# Antibody swaps at an arginine-rich site on a BON domain-containing protein

An arginine in a loop of the target, a BON domain-containing protein from Gemmataceae, met the light chain of the starting antibody Fv. Beside it lay a helical surface of leucines and further charged residues. Every structure and outcome described here was computed, and none was measured.

Target sequence: MLHTPTGPVHVLPAHAAEPESTALLLAADIRLRHRGLLRELCIEVRDGGAVLHGHAVSYYGKQMALHEARRIGIAVVANRIVVDH

Starting Fv: VH: EVQLVESGGDLVKPGGSLKLSCAASGFTFSNYVMSWVRQTPDKRLEWVATILSVTGDTYYPDTVKGRFTISRDNAKNTLYLQMSSLKSEDTAMYYCTRPRLDLSLGDAGLEYWGQGTSVTVSS VL: NIMMTQSPSSLAVSAGEKVTMNCKSSQSVLDEFENINYLAWYQQKPGQSPKLLIYWASTRDSGVPDRFTGSGSGTDFTLTISSVQTEDLAVYYCHQDYDVDPQTFGGGTKLEIK

Predicted structure:
């Protein structure tokens, strides 16, 4: 990490809900579109970006979660989703 | 108390356009995926459109894709369905629906339905 | 697309009788990873909007009487009314949202009370 920005970082898309609720609703939106691939998807918001947590049935599922988060503008700094099997 | 109230149904000619509204109250509208479901005269139920809560992604069956547009105004707690190039097959009662939401497990069924607004497409 | 087939299309029973109706999907609606069937049942009484009865195949929505029981998994599902009451006169629909694009409904089972 060369230099950490000093200002606030807007990790999540603009939404009327509180940031914690927005993260939960985004995870629900992603899981709705990708039934059978993910379990317990959680988006942890950090100062410099987001960390993805949860379980995926396959590496494809893990990568699909990352793809979806990036598509909607989330700055993912780590993908910590655990692949089961 | 959750309420969904549809309006804007009318008699229109084939090829016409119509915009339906659904006024929502009693819940945090912006948190919910919202859908339109229609019931044709033979009593069959057909899903028509869905709009996601945060991403705003929209989905349509092939029967209406390109002709119907779902949208929402979260500041007004209102869901819309813009219909164009209407056909006689679009004649139905149109319902606004909201799912049950479990933040751990996601959406589960269409828990609330409005009273419906009637659309008739006829010469 | 996941096609939903309901049977029978209609039936008539006397109050107090047990009723069973079926819903079959052309593809599994079970999320095996979460162990959730994305299958719901709705009741539509004459002149009314549909009302959610059962979600996740077997969970009753709030306020739904115990006489309504949902069962089944994967592709084969059953709605049972253990002792039919006169107010149960309705059309019953099954619905899948495993594949939300498109979501699909069964054709309905009309229940009449003799």
């Amino acid at each position: 990490m060369l230099h950490t920005p000093t200002g606030p970082v807007h990790v999540l898309p603009a939404h009327a809900a509180e940031p914690e609720s927005t993260a939960l609703l985004l995870a629900a939106d992603i899981r709705l579109r990708h039934r059978g691939l993910l379990r317990e998807l959680c988006i942890e918001v950090r100062d410099g970006g987001a960390v993805l947590h949860g379980h995926a049935v396959s590496y494809y599922g893990k990568q699909m979660a990352l793809h979806e988060a990036r598509r909607i503008g989330i700055a993912v700094v780590a993908n910590r989703i655990v692949v089961d099997h | 108390e959750v309420q969904l109230v549809e309006s804007g149904g009318d008699l229109v000619k084939p090829g016409g356009s119509l915009k339906l509204s659904c006024a929502a109250s009693g819940f945090t509208f912006s948190n919910y995926v919202m859908s339109w479901v229609r019931q044709t005269p033979d009593k069959r139920l057909e899903w028509v459109a869905t709009i996601l809560s945060v991403t705003g992604d929209t989905y349509y069956p092939d029967t209406v894709k390109g002709r119907f547009t779902i949208s929402r105004d979260n500041a007004k707690n209102t869901l819309y369905l813009q219909m164009s190039s209407l056909k006689s097959e679009d004649t139905a009662m149109y319902y606004c629906t909201r799912p049950r939401l479990d933040l751990s497990l996601g959406d589960a069924g269409l828990e609330y339905w409005g009273q419906g607004t009637s659309v008739t497409v006829s010469s | 697309n996941i096609m939903m087939t309901q049977s029978p299309s209609s039936l008539a029973v006397s109050a107090g009788e047990k009723v069973t109706m079926n819903c079959k999907s052309s593809q599994s609606v079970l999320d095996e990873f979460e162990n959730i069937n994305y299958l719901a049942w709705y009741q539509q009484k004459p002149g009314q909007s549909p009302k959610l009865l059962i979600y996740w195949a077997s969970t009753r929505d709030s306020g739904v009487p115990d006489r309504f029981t949902g069962s089944g998994s994967g592709t084969d599902f059953t709605l049972t009314i253990s002792s039919v009451q006169t107010e149960d006169l309705a059309v019953y629909y099954c619905h899948q949202d495993y594949d939300v694009d498109p979501q699909t409904f069964g054709g309905g089972t009309k229940l009449e009370i003799k």

Numbering runs sequentially along each chain, and antibody residues are marked heavy or light. Each candidate was built on and compared with the reference, the best design up to that point.

## Heavy Leu52Met + Ser53His + Thr55Leu + light Glu34Asp

In CDR-H2, heavy Leu52 lay against target Asp29, Thr55 lay against target Ile72, and Ser53 grazed the surface. Light Glu34 formed a salt bridge with target Arg31. The swaps were predicted to be severely damaging, and no reliable pose emerged. Crowding in CDR-H2 or the shorter reach of aspartate may have contributed.

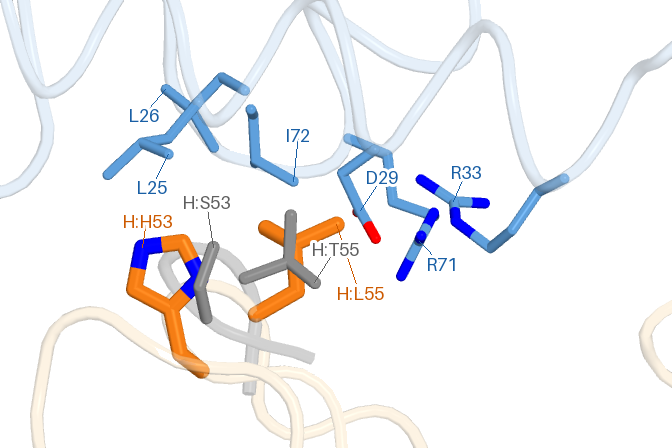
Heavy Thr55Leu and Ser53His near target Leu25, Asp29 and Ile72, with old side chains gray, new ones orange and target residues blue. Dashes in these pictures mark polar contacts in a single prediction; the text follows the consensus of the predictions, so the two can differ.

## Light Tyr38Val

Light Tyr38, in CDR-L1, rested against target Arg35 and hydrogen-bonded to it. Valine brought a large predicted loss and left the binding mode uncertain. It has neither the hydroxyl nor the broad ring, both of which probably helped hold the arginine.

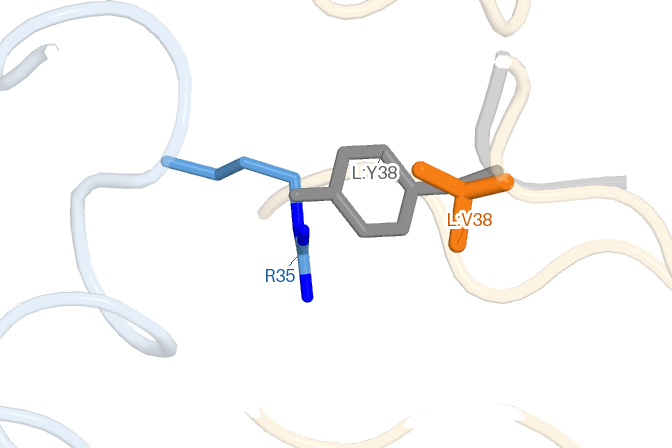
Light Tyr38Val beside target Arg35.

## Light Tyr98Leu

Light Tyr98, in CDR-L3, also leaned on target Arg35. This candidate was expected to be a weaker binder. Leucine only brushed the arginine, and light Tyr38 lost its hydrogen bond to it, outweighing new bonds from the heavy chain. A flat ring probably supports the guanidinium group better than a branched chain.

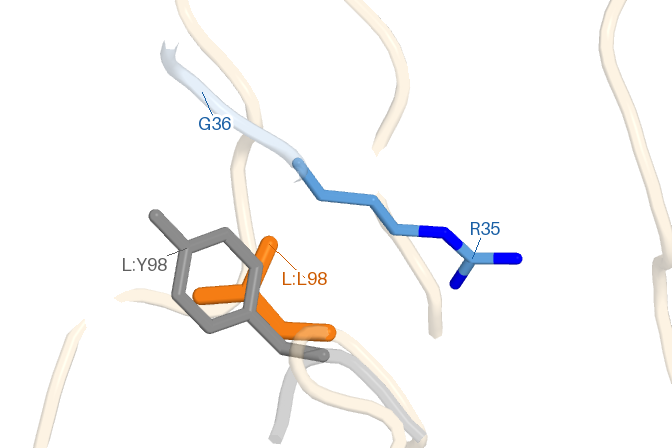
Light Tyr98Leu beside target Arg35 and Gly36.

## Heavy Val33Lys

Heavy Val33, in CDR-H1, made marginal contact with target Asp29. Lysine was predicted to be tolerated, and the reference stayed. It settled against target Leu32, and CDR-H3 gained packing on target Leu25. Heavy Asp107 lost its packing on Leu32 and light Asp97 its salt bridge to target Arg35, so gains and losses may have cancelled.

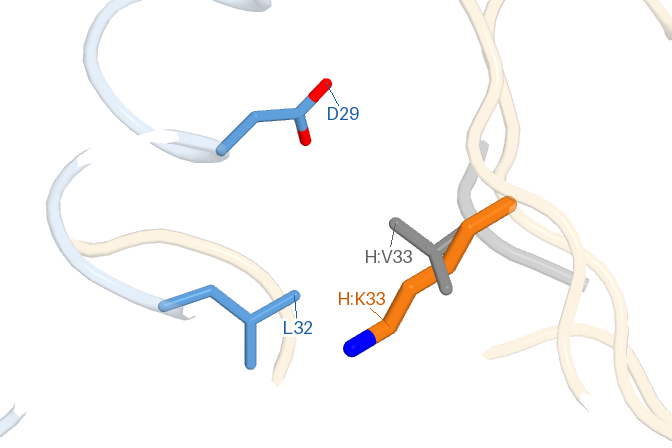
Heavy Val33Lys near target Asp29 and Leu32.

## Light Asp31Asn

Light Asp31, in CDR-L1, touched target Gly36 and hydrogen-bonded to its backbone. Asparagine was predicted to weaken binding greatly, with no dependable pose. Because the two side chains are similar in size, the negative charge probably mattered, strengthening that bond and complementing nearby arginines.

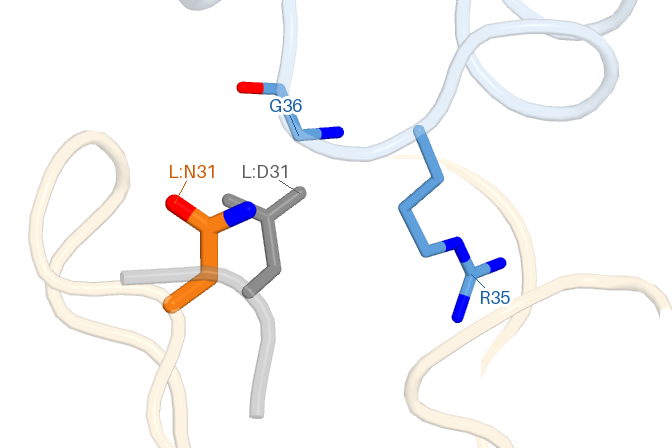
Light Asp31Asn beside target Arg35 and Gly36.

## Heavy Val33Arg + Tyr59Trp + light Asp31Tyr + Glu34Trp

Heavy Val33 grazed target Asp29, and heavy Tyr59 hydrogen-bonded to target Arg33. Light Asp31 and Glu34 engaged target Gly36 and Arg31, respectively. The modelled interface deteriorated sharply, leaving no trustworthy placement. Replacing acids with bulky rings plausibly suited this basic surface poorly, although no swap was isolated.

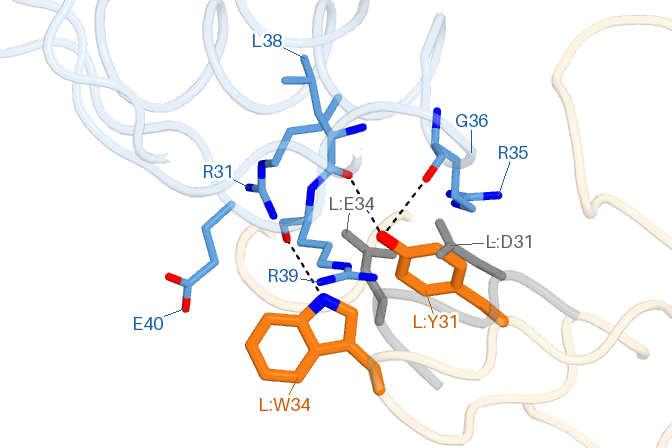
Light Glu34Trp and Asp31Tyr near target Arg31, Arg35, Gly36 and Arg39.

## Heavy Asp57Glu + light Pro102Ser

Heavy Asp57, in CDR-H2, formed a salt bridge with target Arg71, while light Pro102 had no stable target contact. The pair was predicted to be advantageous and became the reference.

Glutamate kept the bridge, and serine stayed off the target. Light Tyr98 gained a backbone hydrogen bond to target Arg35, while light Asp97 lost its salt bridge there and heavy Tyr59 and Asp107 lost packing. The longer acid may reach Arg71 more comfortably, or serine may relax CDR-L3; these possibilities were not separated.

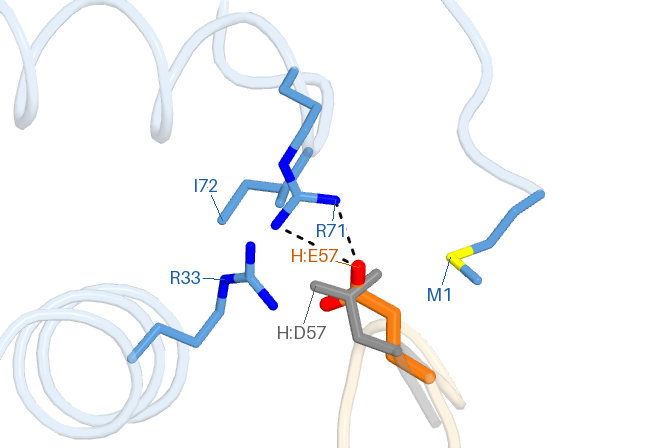
Heavy Asp57Glu near target Arg33, Arg71 and Ile72.

## Heavy Glu57Thr + Leu105Phe + Asp107Phe + light Phe33Trp

Heavy Glu57 paired with target Arg71, and heavy Leu105 and Asp107 skimmed target Arg31 and Leu32. Light Phe33 nestled among target Leu37, Leu38, Arg39, His55, Ala56, Val57 and Asp84. A large predicted loss followed, and the pose was unresolved. Tryptophan may have overfilled that pocket, but removing the acids could also account for the result.

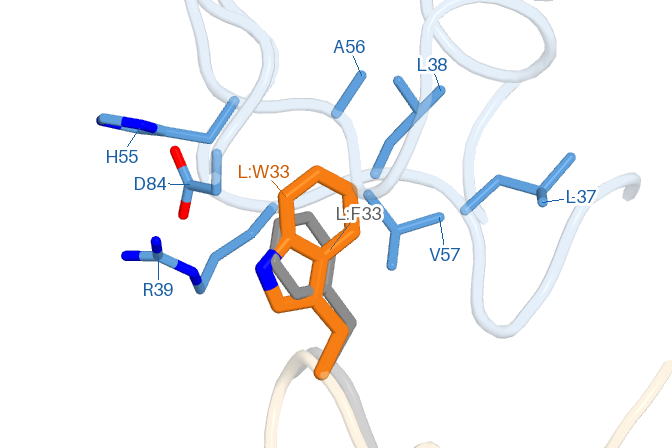
Light Phe33Trp, overlaid on the reference pose, among target Leu37, Leu38, Arg39, His55, Ala56, Val57 and Asp84.

## Heavy Gly106Ala

Heavy Gly106, in CDR-H3, lightly touched target Ala28 and Arg31. Predicted binding was essentially unchanged, and the swap was not kept. Alanine grazed target Arg31 and Arg35, and heavy Asn31 gained a hydrogen bond to target His15. The methyl group apparently fitted here without adding much.

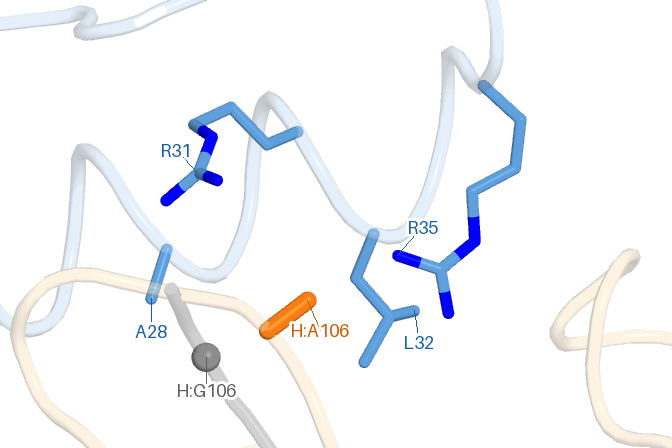
Heavy Gly106Ala near target Ala28, Arg31 and Arg35.

## Heavy Val33Lys with heavy Glu57 and light Ser102 present

Heavy Val33, still just touching target Asp29, was again replaced by lysine. This time the swap was predicted to strengthen binding and was carried forward. Lysine only brushed target Leu32, while heavy Leu103 gained packing on target Leu25. The benefit may have been indirect, since the contacts lost in the earlier attempt were already absent from this reference.

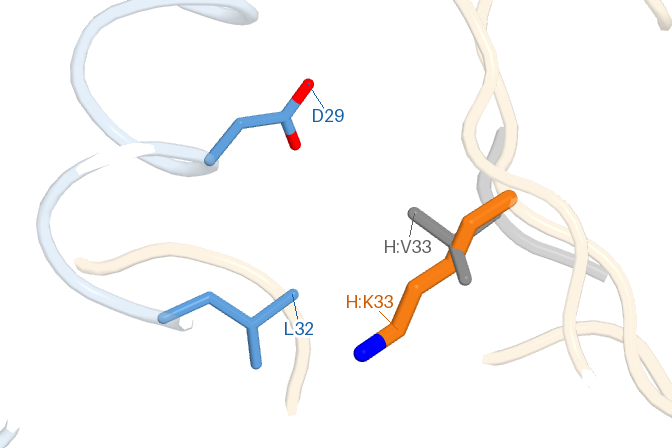
Heavy Val33Lys beside target Asp29 and Leu32.

## Heavy Ser30Gly + Val54Met + Gly106Arg + light Tyr38Arg

The backbone of heavy Ser30 bonded to target His15, and heavy Val54 covered target His15, Leu25 and Leu26. Heavy Gly106 lay near target Arg31, and light Tyr38 held target Arg35. The candidate was expected to be a much weaker binder and had no reliable pose. The added arginines probably repelled the target's own, and losing Tyr38 had already appeared costly.

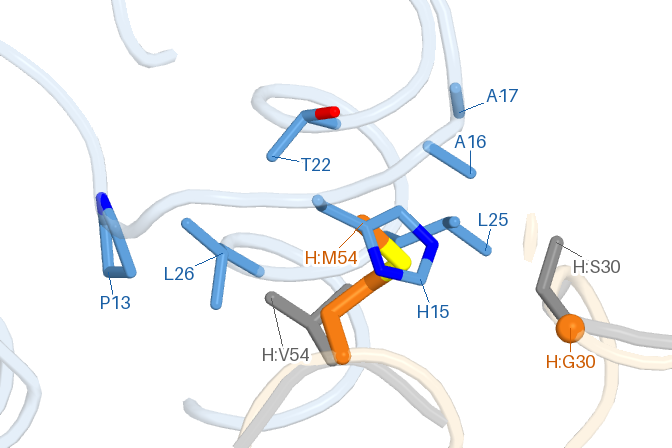
Heavy Val54Met and Ser30Gly, overlaid on the reference pose, near target His15, Thr22, Leu25 and Leu26.

## Heavy Gly106Ala with heavy Lys33 present

Heavy Gly106 still skimmed target Ala28 and Arg31. In this setting, alanine was predicted to be damaging. The pose shifted: heavy Asp107 gained a salt bridge to target Arg35, but heavy Ser30 and Val54 lost their hold on target His15, and heavy Leu101 its packing on target Leu25. With Lys33 present, the methyl group may have been harder to accommodate.

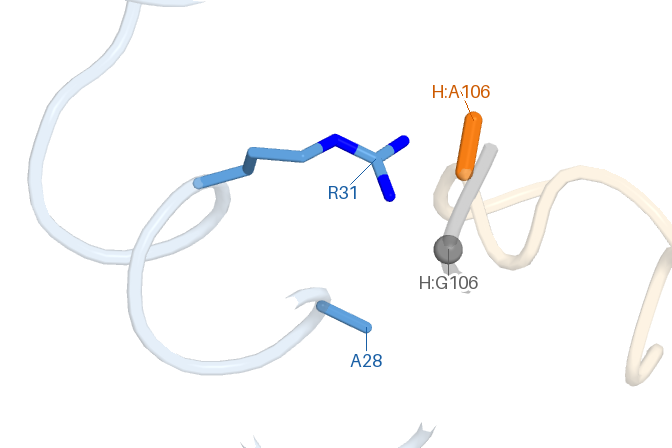
Heavy Gly106Ala beside target Ala28 and Arg31.

## Heavy Leu52Ile + Val54Ser + Leu103Ile + Leu105Asp

Heavy Leu52 contacted target Asp29, while heavy Val54 and Leu103 shared the patch around target Leu25. The backbone of heavy Leu105 bonded to target Arg31. The modelled interface deteriorated greatly.

In a shifted pose, heavy Ser54 hydrogen-bonded to Asp29, but neither it nor Ile103 packed against Leu25. Hydrogen bonds to target His15 and Arg33 also disappeared. The new polar contacts apparently could not make up for these losses.

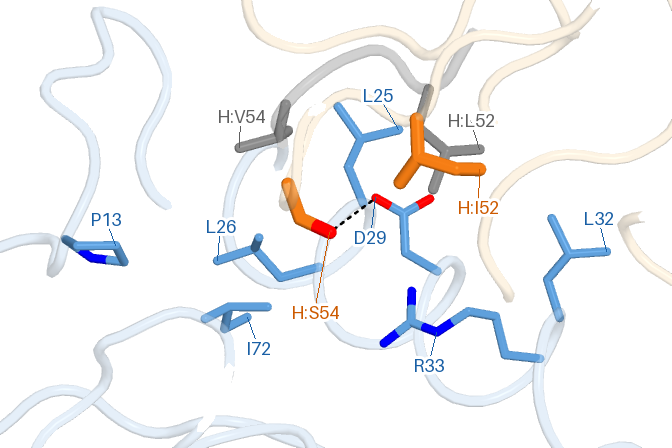
Heavy Val54Ser and Leu52Ile near target Leu25, Leu26 and Asp29.

## Heavy Tyr32Ser + Leu101Gly + Gly106Ala + light Asp99Asn

Heavy Leu101 rested on target Leu25, and heavy Gly106 grazed target Ala28 and Arg31. Heavy Tyr32 and light Asp99 had no lasting target contact. The combination gave a predicted gain and became the reference.

None of the new residues touched the target steadily. However, heavy Asp107 formed salt bridges with target Arg31 and Arg35, and heavy Val54 reached target Thr22, while heavy Leu105 lost its backbone bond. Smaller side chains may have let CDR-H3 rearrange around Ala106, which alone had given no predicted benefit.

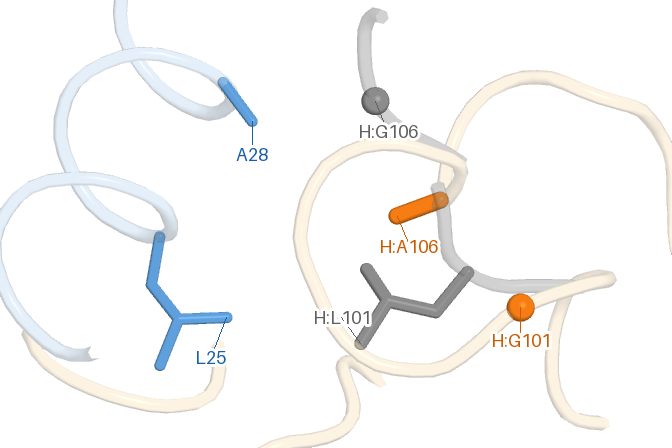
Heavy Leu101Gly and Gly106Ala near target Leu25 and Ala28.

## Heavy Lys33His + Leu103Gln

Heavy Lys33 brushed target Leu32, and heavy Leu103 lay against target Ser21 and Leu25. The swaps were predicted to weaken binding. Histidine hydrogen-bonded to target Asp29, and glutamine packed against target Leu24 and Leu25, so the contacts do not readily explain the loss. Placing a polar amide against leucines may have been unfavorable.

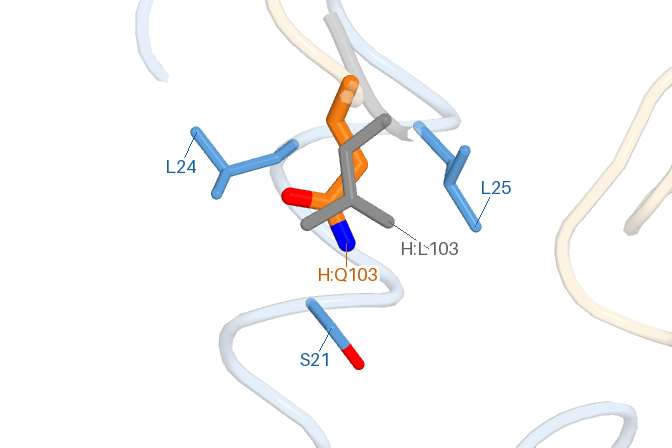
Heavy Leu103Gln beside target Ser21, Leu24 and Leu25.

## Heavy Ser30Thr + Leu103Ser + light Tyr38Asn + Tyr98Gly

Heavy Ser30 bonded to target His15, and heavy Leu103 contacted target Ser21 and Leu25. Both light tyrosines held target Arg35, with Tyr38 also bonding to target Arg31. The set was predicted to be highly damaging, and no credible pose remained. Removing both rings was a likely cause, given the single swaps at those positions.

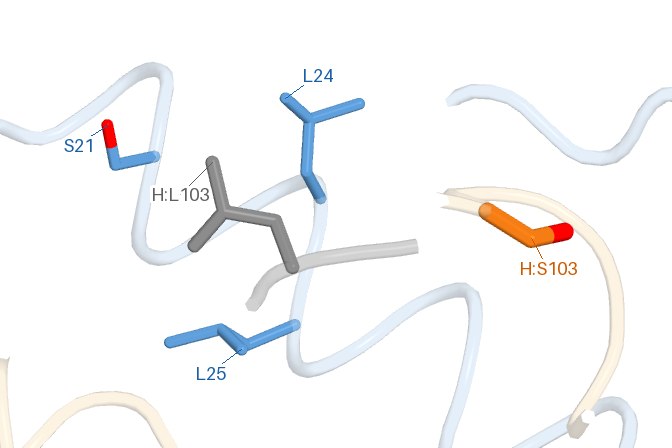
Heavy Leu103Ser, overlaid on the reference pose, beside target Ser21, Leu24 and Leu25.

## The final design

The best design carried heavy Tyr32Ser + Val33Lys + Asp57Glu + Leu101Gly + Gly106Ala and light Asp99Asn + Pro102Ser. It was expected to be a far stronger binder than the starting Fv, and its interface was modelled with confidence.

Final Fv: VH: EVQLVESGGDLVKPGGSLKLSCAASGFTFSNSKMSWVRQTPDKRLEWVATILSVTGETYYPDTVKGRFTISRDNAKNTLYLQMSSLKSEDTAMYYCTRPRGDLSLADAGLEYWGQGTSVTVSS VL: NIMMTQSPSSLAVSAGEKVTMNCKSSQSVLDEFENINYLAWYQQKPGQSPKLLIYWASTRDSGVPDRFTGSGSGTDFTLTISSVQTEDLAVYYCHQDYNVDSQTFGGGTKLEIK

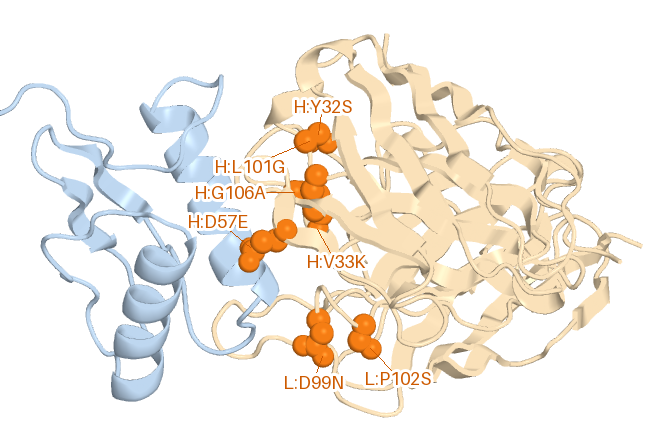
The final complex, with the target pale blue, the binder pale orange and side chains that differ from the start as orange spheres.

## What the predictions favor at this site

The predictions favored aromatic rings and acids around target Arg35 and Gly36. Single swaps supported keeping light Tyr38, Tyr98 and Asp31. The final interface also paired light Glu34 with target Arg31, heavy Asp107 with target Arg31 and Arg35, and heavy Glu57 with target Arg71.

Nonpolar side chains appeared to suit the remaining surface: heavy Val54 and Leu103 over target Leu25, and light Phe33 in the pocket by target Leu37 and Val57. These were changed only in combinations, so the evidence is less direct. Heavy Lys33 and Ala106 depended on their surroundings.

The predictions argued against removing the tyrosines or the charge of light Asp31 and, more tentatively, against adding arginines opposite the target's own or trading leucine-facing packing for polar groups.